User: The target is a bacterial adenylate/guanylate cyclase domain-containing protein: MKESQICLGCWEHMHMPTVIRGPFSFLFKSFGIKRSQMHPNLCTYCESNFAKIMKHKQIPVSTTILFADIRGYTDLSQQIEGAKVNELLNSFYDRCSAAIWEEDGIVNKFIGDAVLAIFNFPLIRKDHVQNAVSAAVQLQKNCQHLKEEIGLSDIHTLGVGIGIHTGECYMGEVGTTYKDFTAIGPVVNLTSRLQGAAGVGEIMVTEEVFNEVKEQFPDAQKKTLTLKGINNPVTGYVLT

The starting minibinder is: GKPVNLTAPVKEDKADLPGMIKSLAKQPGVKLKKAVVKDGYVNMFLEIDPDATAEEFEDFLEEMEKYVR

This is the structural model for those sequences.
């Protein structure tokens, strides 16, 4: 992935050259502006400023949401030493981030064994649905040998399940003591439930997402899903 | 265009302002309006074209780096 000298979020939204790398980053760094943890080409000013503005204005944004989760994590985490659990989680986070960032998605947060990624904000991309699917394919590939590399080769149920859905979300900060930039809305909830239905190595997507990528996945398996907290059955597709 | 001010440290006031101005005049999307070297820093006043791309601005920064490091 190419690292930018400027914050692409500031540039795309405000046409403002916030410099985050190189000698011209000097004053920005002295004011506490540095690279965001959410994406290497975003800055902390952009991250904080957009969260506050979007929360205050309640403006919906068309996004694609990706959840990735380690299958078998709960049982495994009770059976192995804490240092090995930490190694598993860190390796998982790094592999997820690499795949997501390459497609201009942001890694919003880690929730134990899960990752939430947001596409099309703040980095606006026309093909954000296709980008999210590409990230998921690469993410599964990056995690293919995860258990062998950390010495857990005999655990067949260990792997990654991915859910992807697209729609309108609200962006904002959540919490009063610990403020976190995140996506809010039914799209996020559905994506989380969809990911829960994905098995090891599977990428489960909604029909809305599938329709954007169906020519690439002629063998995708259609499924009717009954998801916890969702009133009506959901049509989904297993892409892999 | 959009006015922008950038500041960087320079070594021992060795900035080649005439060379920098000449080289940057060839760069699309961004104009160098003024450059002042004082107290070990260069302060540059830029004007960014409304249709400038991020890539054009990155190229401009790369060219400026040749004269401040």
């Amino acid at each position: 992935m190419k690292e930018s000298q400027i914050c692409l979020g500031c540039w795309e939204h405000m046409h403002m050259p916030t410099v985050i790398r190189g000698p011209f980053s000097f004053l920005f760094k002295s004011f506490g502006i540095k690279r965001s943890q959410m994406h290497p080409n975003l800055c902390t000013y952009c991250e904080s400023n957009f969260a506050k503005i979007m929360k205050h204005k309640q403006i919906p944004v068309s996004t694609t949401i990706l959840f990735a989760d380690i299958r078998g994590y709960t049982d495994l985490s009770q059976q192995i030493e804490g240092a090995k659990v930490n190694e598993l989680l860190n390796s998982f986070y790094d592999r997820c981030s690499a795949a997501i960032w390459e497609e201009d998605g942001i890694v919003n947060k880690f929730i134990g064994d899960a990752v939430l990624a947001i596409f099309n904000f703040p980095l606006i991309r026309k093909d954000h649905v296709q980008n999210a699917v590409s990230a998921a394919v690469q993410l599964q590939k990056n995690c293919q040998h995860l258990k062998e590399e950390i010495g857990l080769s005999d655990i067949h149920t260990l792997g990654v399940g991915i859910g992807i859905h697209t729609g309108e979300c609200y962006m904002g900060e959540v919490g009063t003591t610990y403020k976190d930039f995140t996506a809010i809305g039914p799209v996020v909830n559905l994506t989380s439930r969809l990911q829960g239905a994905a098995g090891v190595g599977e990428i489960m997507v909604t029909e809305e997402v599938f329709n954007e990528v169906k020519e690439q996945f002629p063998d995708a398996q259609k499924k009717t899903l009954t998801l916890k907290g969702i009133n009506n059955p959901v049509t989904g597709y297993v892409l892999t | 265009g959009k006015p922008v001010n950038l500041t960087a440290p320079v070594k021992e006031d060795k900035a080649d302002l005439p060379g920098m101005i000449k080289s940057l005049a060839k760069q699309p999307g961004v104009k160098l309006k003024k450059a002042v070297v004082k107290d070990g820093y260069v302060n540059m006043f830029l004007e960014i074209d409304p249709d400038a791309t991020a890539e054009e601005f990155e190229d401009f920064l790369e060219e400026m780096e040749k004269y401040v490091r």

Where do they meet?

Model: The target offers a largely hydrophobic surface, running from Ile6, Trp11 and Pro17 to a helix bearing Pro23, Phe24, Phe26 and Leu27. Its Ser4, Gln5 and His15 provide hydrogen bonds. All structures and binding effects here are computed, not measured.

User: Binder Phe45, in strand 3, has no stable target contact. Does Phe45 to Ile reduce affinity?

Model: No, predicted affinity stays about the same, so the starting design remains the incumbent, our best so far. Ile45 also sits outside the interface, which probably explains the tolerance.

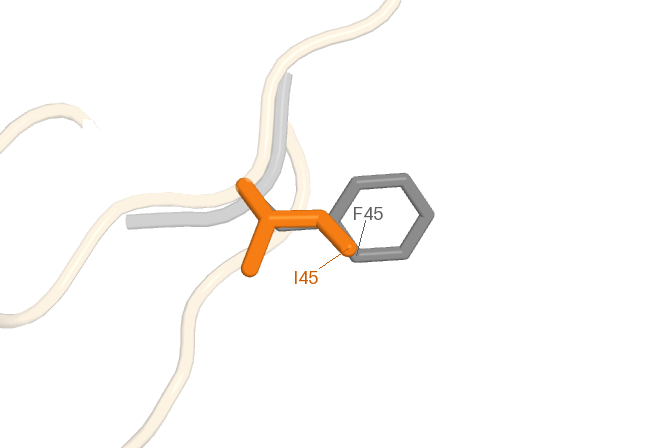
Phe45 to Ile, with the old side chain gray and the new orange; target residues, blue in close-ups, are too distant to appear. Each close-up shows one of several predicted models, with close polar atoms joined by dashes; the text follows the consensus of the predictions, so the two can differ.

User: Glu58, in binder helix 2, hydrogen-bonds to target Ser4 and the backbone of Gln5 and Ile6. Should I expect Glu58 to Asp to boost binding?

Model: Yes, a boost is predicted, and this mutant becomes the incumbent. Asp58 keeps the bonds to target Ser4 and Gln5. A shorter carboxylate side chain may sacrifice less flexibility to make them, though the contacts alone don't explain the gain.

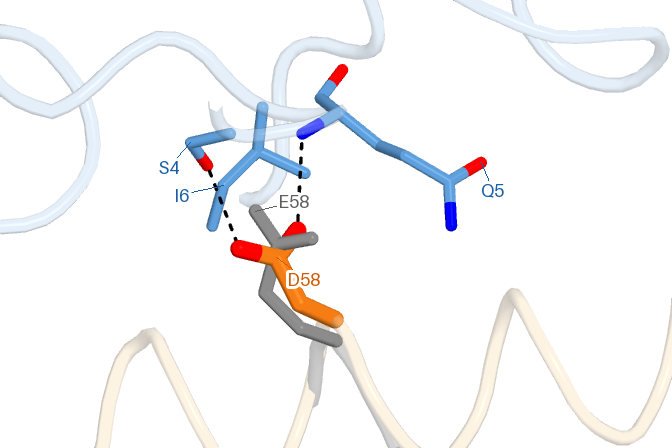
Glu58 to Asp beside target Ser4, Gln5 and Ile6.

User: Binder Lys2 hydrogen-bonds to the backbone of target Met14 and His15. What happens if I introduce Lys2 to Pro?

Model: Predicted binding stays put, as does the incumbent. Proline makes no lasting contact, suggesting those bonds contribute little.

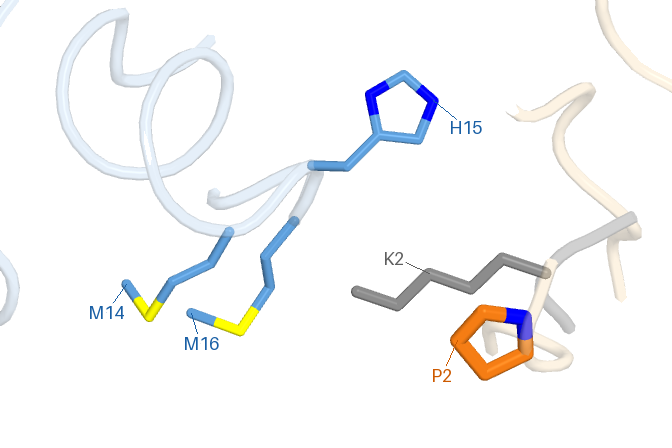
Lys2 to Pro near target Met14, His15 and Met16.

User: Glu62, in binder helix 2, grazes target Gln5. Summarise the consequence of Glu62 to Ser.

Model: Essentially unaltered binding is predicted, so the incumbent stands. Ser62 hydrogen-bonds to target Gln5, perhaps merely replacing a bond to water.

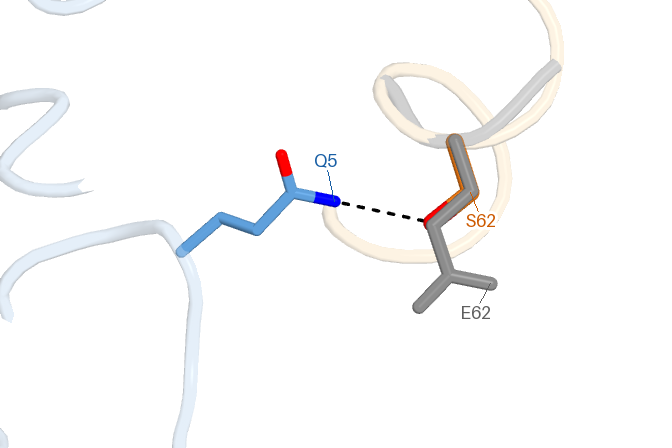
Glu62 to Ser beside target Gln5.

User: In binder strand 1, Leu6 rests against target Phe28, and Pro9 against target Phe26. Leu6 to Phe with Pro9 to Val: keep or toss?

Model: Toss; modelled binding worsens. Phe6 reaches target Pro17, Val19 and Phe28, while Val9 moves to target Leu27, which binder Thr7 releases. The strand may sit less comfortably, but neither mutation can be singled out.

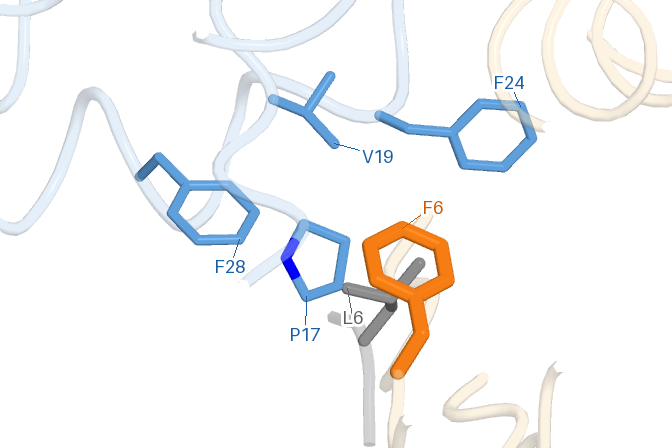
Leu6 to Phe, with the old binder overlaid on the new pose, near target Pro17, Val19, Phe24 and Phe28.

User: Binder Thr7 touches target Leu27, and Asp58 bonds to target Ser4 and Gln5. Does Thr7 to Lys with Asp58 to Glu reduce affinity?

Model: Yes, predicted affinity falls sharply. Lys7 only skims target Pro23, Phe24 and Phe26, while Glu58 keeps the hydrogen bonds. Undoing the earlier gain probably contributes, and losing the threonine's packing may add to it.

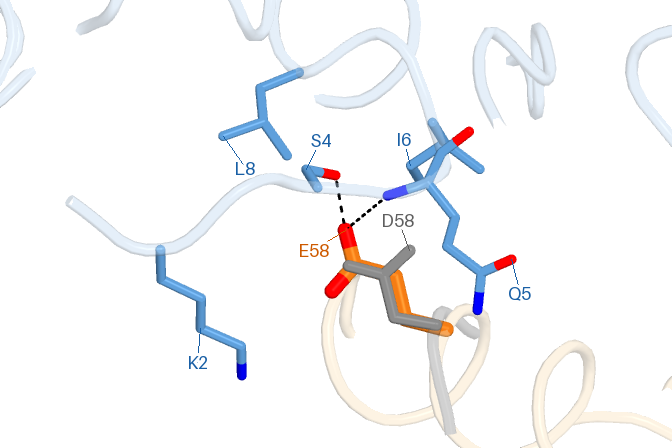
Asp58 to Glu among target Lys2, Ser4, Gln5, Ile6 and Leu8.

User: Tyr41, in binder strand 3, lies against target Phe26. Should I expect a boost from Tyr41 to Phe?

Model: No, expect little change; the incumbent stays. Phe41 keeps the ring contact, so the hydroxyl seems dispensable.

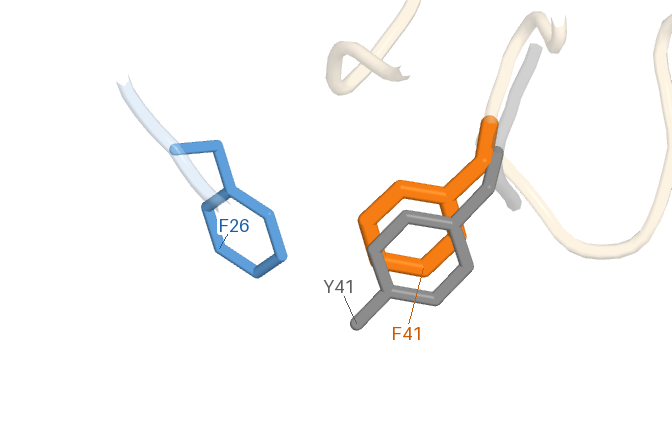
Tyr41 to Phe beside target Phe26.

User: Leu24, in binder helix 1, has no persistent target contact, while Ile48, in strand 3, meets target Trp11, His15 and Pro17. What happens if I introduce Leu24 to Ile and Ile48 to Leu?

Model: Predicted binding increases, and both mutations join the incumbent. Leu48 keeps the same partners, and binder Val68 picks up target Pro23. Different branching might improve the fit at the interface or within the binder, but the credit can't be divided.

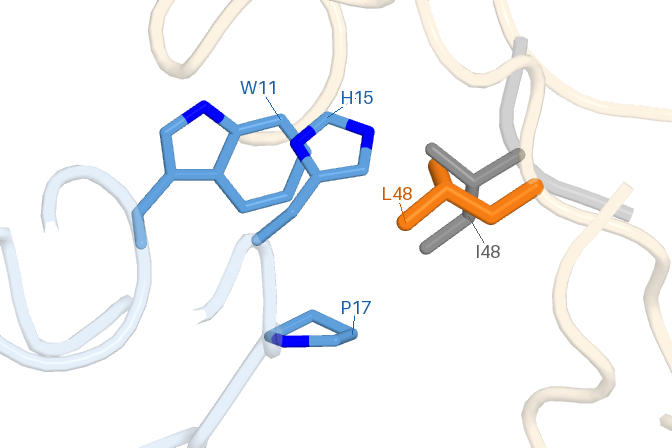
Ile48 to Leu against target Trp11, His15 and Pro17.

User: Ala52, in a binder loop, touches target Trp11. Summarise the effect of Ala52 to Phe.

Model: Reduced binding is predicted. Phe52 only brushes that tryptophan, and binder Leu48 loses target His15 and Pro17. The ring probably doesn't fit where the methyl group does.

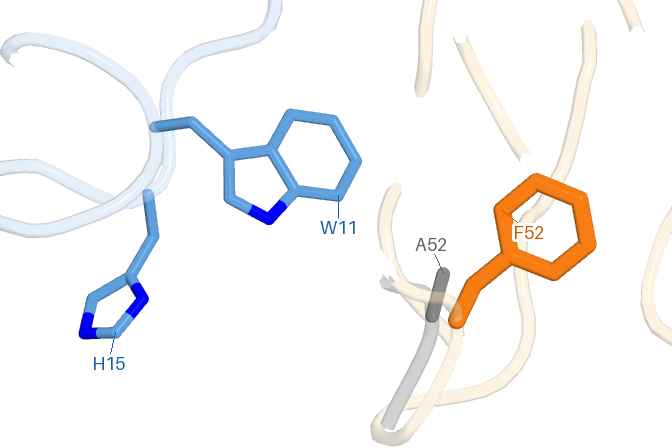
Ala52 to Phe near target Trp11 and His15.

User: Back to binder Glu62, which grazes target Gln5. Glu62 to Asp: keep or toss?

Model: Either; computed binding is about the same, and the incumbent keeps Glu62. Like serine, aspartate hydrogen-bonds to target Gln5 without apparent benefit.

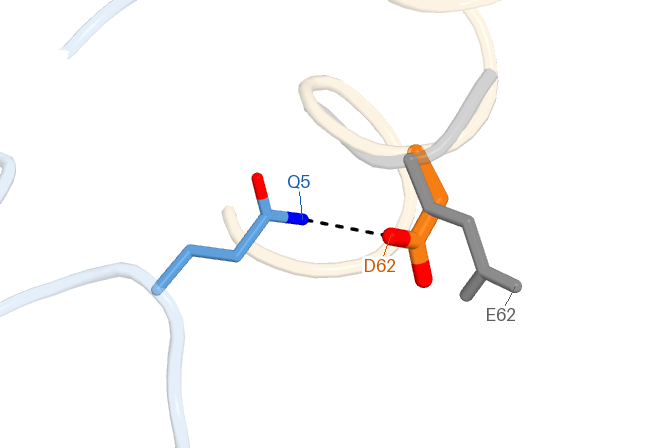
Glu62 to Asp beside target Gln5.

User: In binder helix 2, Phe57 contacts target Ile6, Trp11 and Pro17, and Met64 contacts target Phe24. Does Phe57 to Ile with Met64 to Gln reduce affinity?

Model: Yes, the predicted loss is large. Ile57 no longer reaches target Pro17, while Gln64 still meets target Phe24. Either a smaller side chain in the hydrophobic cluster or a polar amide against an aromatic ring could be responsible.

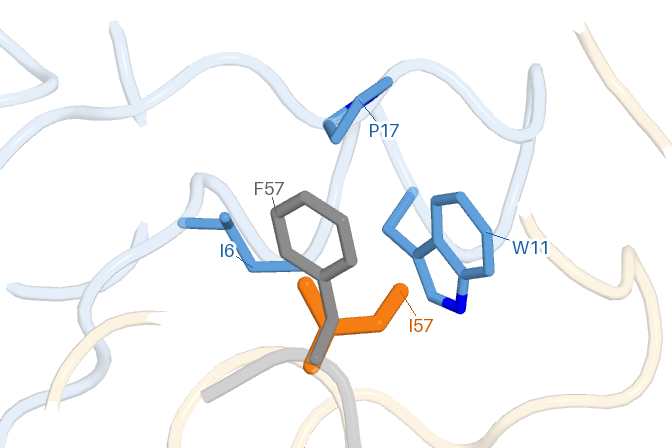
Phe57 to Ile among target Ile6, Trp11 and Pro17.

User: Binder Leu48 nestles against target Trp11, His15 and Pro17. Should I expect Leu48 to His to boost binding?

Model: No, expect a decline. His48 keeps target Trp11 and Pro17 and bonds to the His15 backbone, but binder Lys2 and Asp49 lose their bonds to that residue. A polar ring may suit this greasy patch less well.

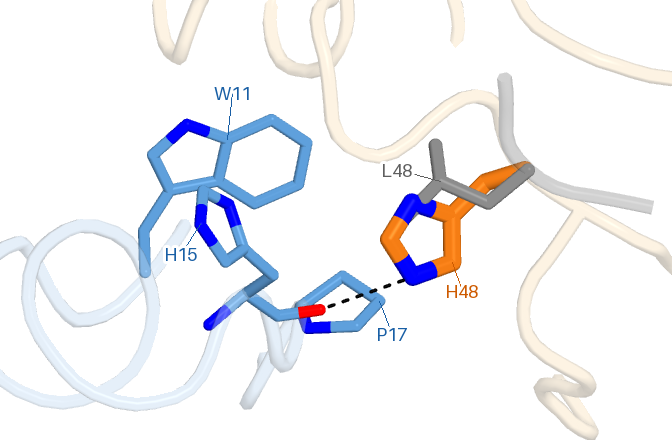
Leu48 to His against target Trp11, His15 and Pro17.

User: Binder Tyr41 still touches target Phe26. What happens if I introduce Tyr41 to Phe into this incumbent?

Model: Predicted binding again stays put, so Tyr41 remains. The contact with target Phe26 persists, suggesting either ring serves.

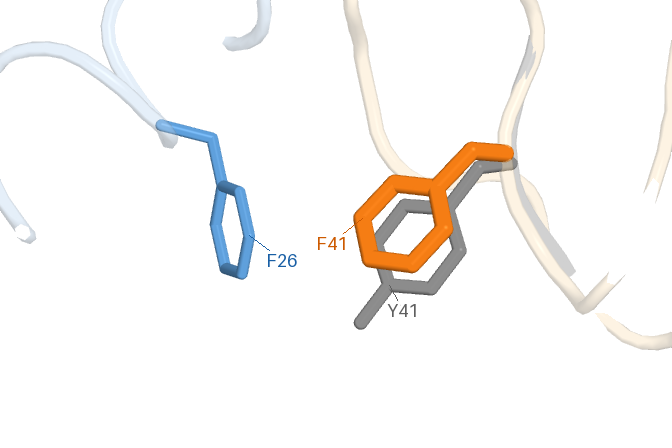
Tyr41 to Phe next to target Phe26.

User: Binder Phe57 spans target Ile6, Trp11 and Pro17. Summarise the effect of Phe57 to Ile alone.

Model: Greatly reduced binding is predicted. Ile57 again misses target Pro17, and binder Leu48 and Asp49 lose contact with target His15. This mutation suffices for a large loss without Met64 to Gln, probably because isoleucine cannot fill the ring's space.

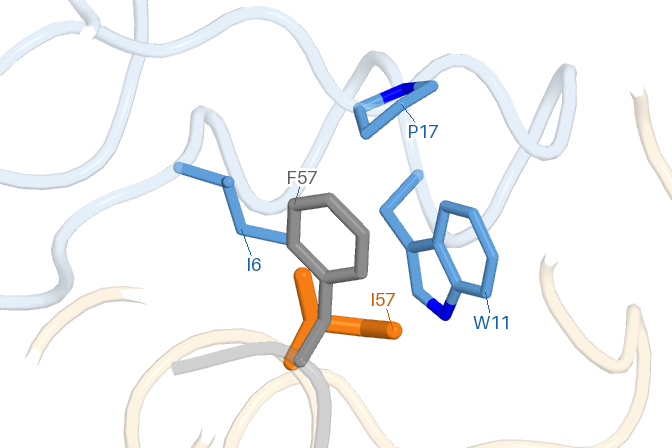
Phe57 to Ile beside target Ile6, Trp11 and Pro17.

User: Binder Ala52 sits against target Trp11. Ala52 to Arg: keep or toss?

Model: Toss; modelled binding worsens greatly. Arg52 hardly meets the tryptophan, and binder Leu48 loses target Trp11 and His15. As with phenylalanine, bulk here seems to disturb the neighbouring packing.

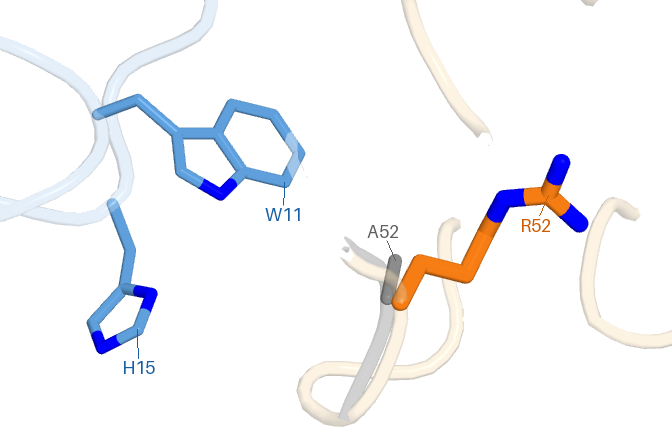
Ala52 to Arg near target Trp11 and His15.

User: Binder Glu62 still only skims target Gln5. Does Glu62 to Thr reduce affinity?

Model: No, this mutant's predicted affinity is about level, and the incumbent stands. Thr62 bonds to target Gln5, while binder Asp58 trades its contacts with target Ser4 for more with Gln5. Extra bonding here again seems to add little.

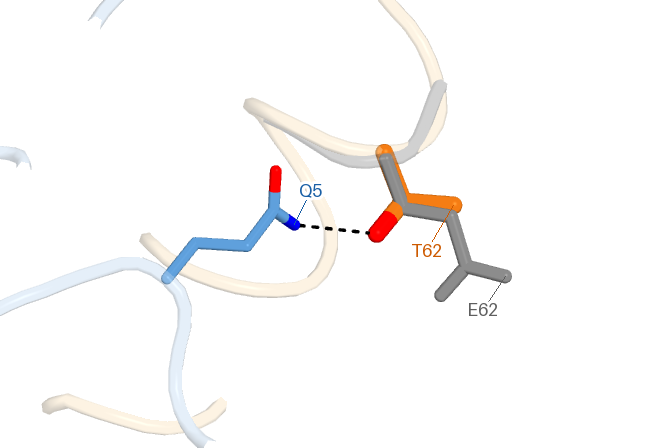
Glu62 to Thr beside target Gln5.

User: Binder Leu48 contacts target Trp11, His15 and Pro17, and Glu65, in helix 2, touches target Pro23. Should I expect a boost from Leu48 to Ser with Glu65 to Tyr?

Model: No, expect a steep decline. Ser48 only hydrogen-bonds to target His15. Tyr65 spreads over target Gln5, Gly22, Pro23 and Phe24, bonding to Gln5 and the Arg21 backbone. Losing leucine's hydrophobic packing plausibly outweighs these additions, though neither mutation is tested alone.

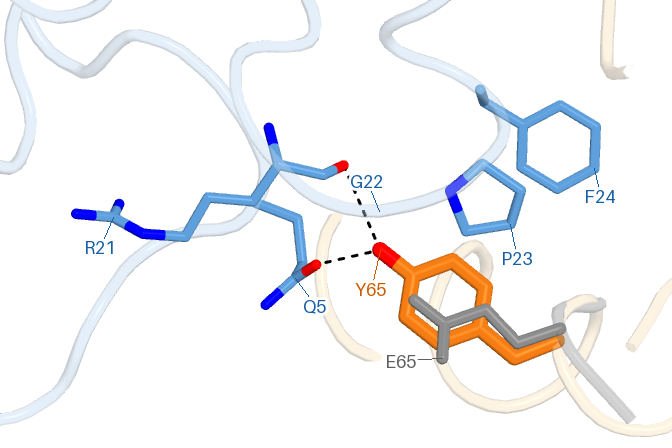
Glu65 to Tyr among target Gln5, Arg21, Gly22, Pro23 and Phe24.

User: Which design comes out best?

Model: The one carrying Leu24 to Ile, Ile48 to Leu and Glu58 to Asp. Its interface is confidently modelled, and it is predicted to bind far better than the start: GKPVNLTAPVKEDKADLPGMIKSIAKQPGVKLKKAVVKDGYVNMFLELDPDATAEEFDDFLEEMEKYVR

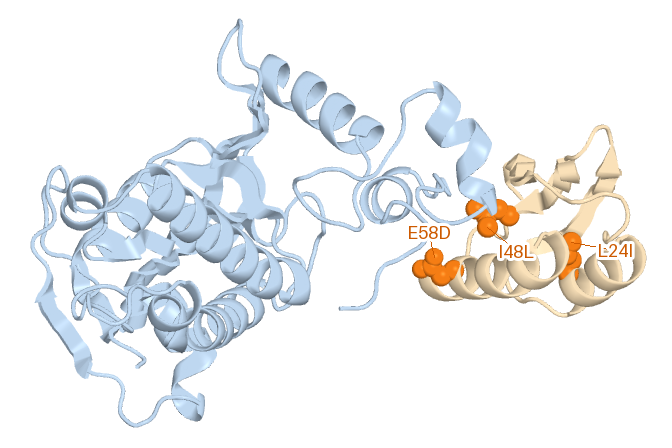
The final complex, with the target pale blue, the binder pale orange and the side chains that differ from the start as orange spheres.

User: What does this target want from a binder?

Model: The predictions favor closely fitted hydrophobic side chains around target Trp11 and Pro17: a phenylalanine ring at binder position 57, leucine at 48 (adopted together with Ile24) and a small alanine at 52. At 58, they prefer aspartate to glutamate for bonding to target Ser4 and the Gln5 backbone.

Binder Thr7, Ala8, Pro9, Met44, Leu61, Met64 and Val68 cover the target helix around Phe24, though their individual importance is untested. Position 41 accepts tyrosine or phenylalanine, and 2, 45 and 62 tolerate the substitutions tried.

The predictions argue against shrinking 57, adding bulk at 52 or making 48 polar. They also give no reason to chase extra hydrogen bonds to target Gln5, especially at the expense of packing around Trp11.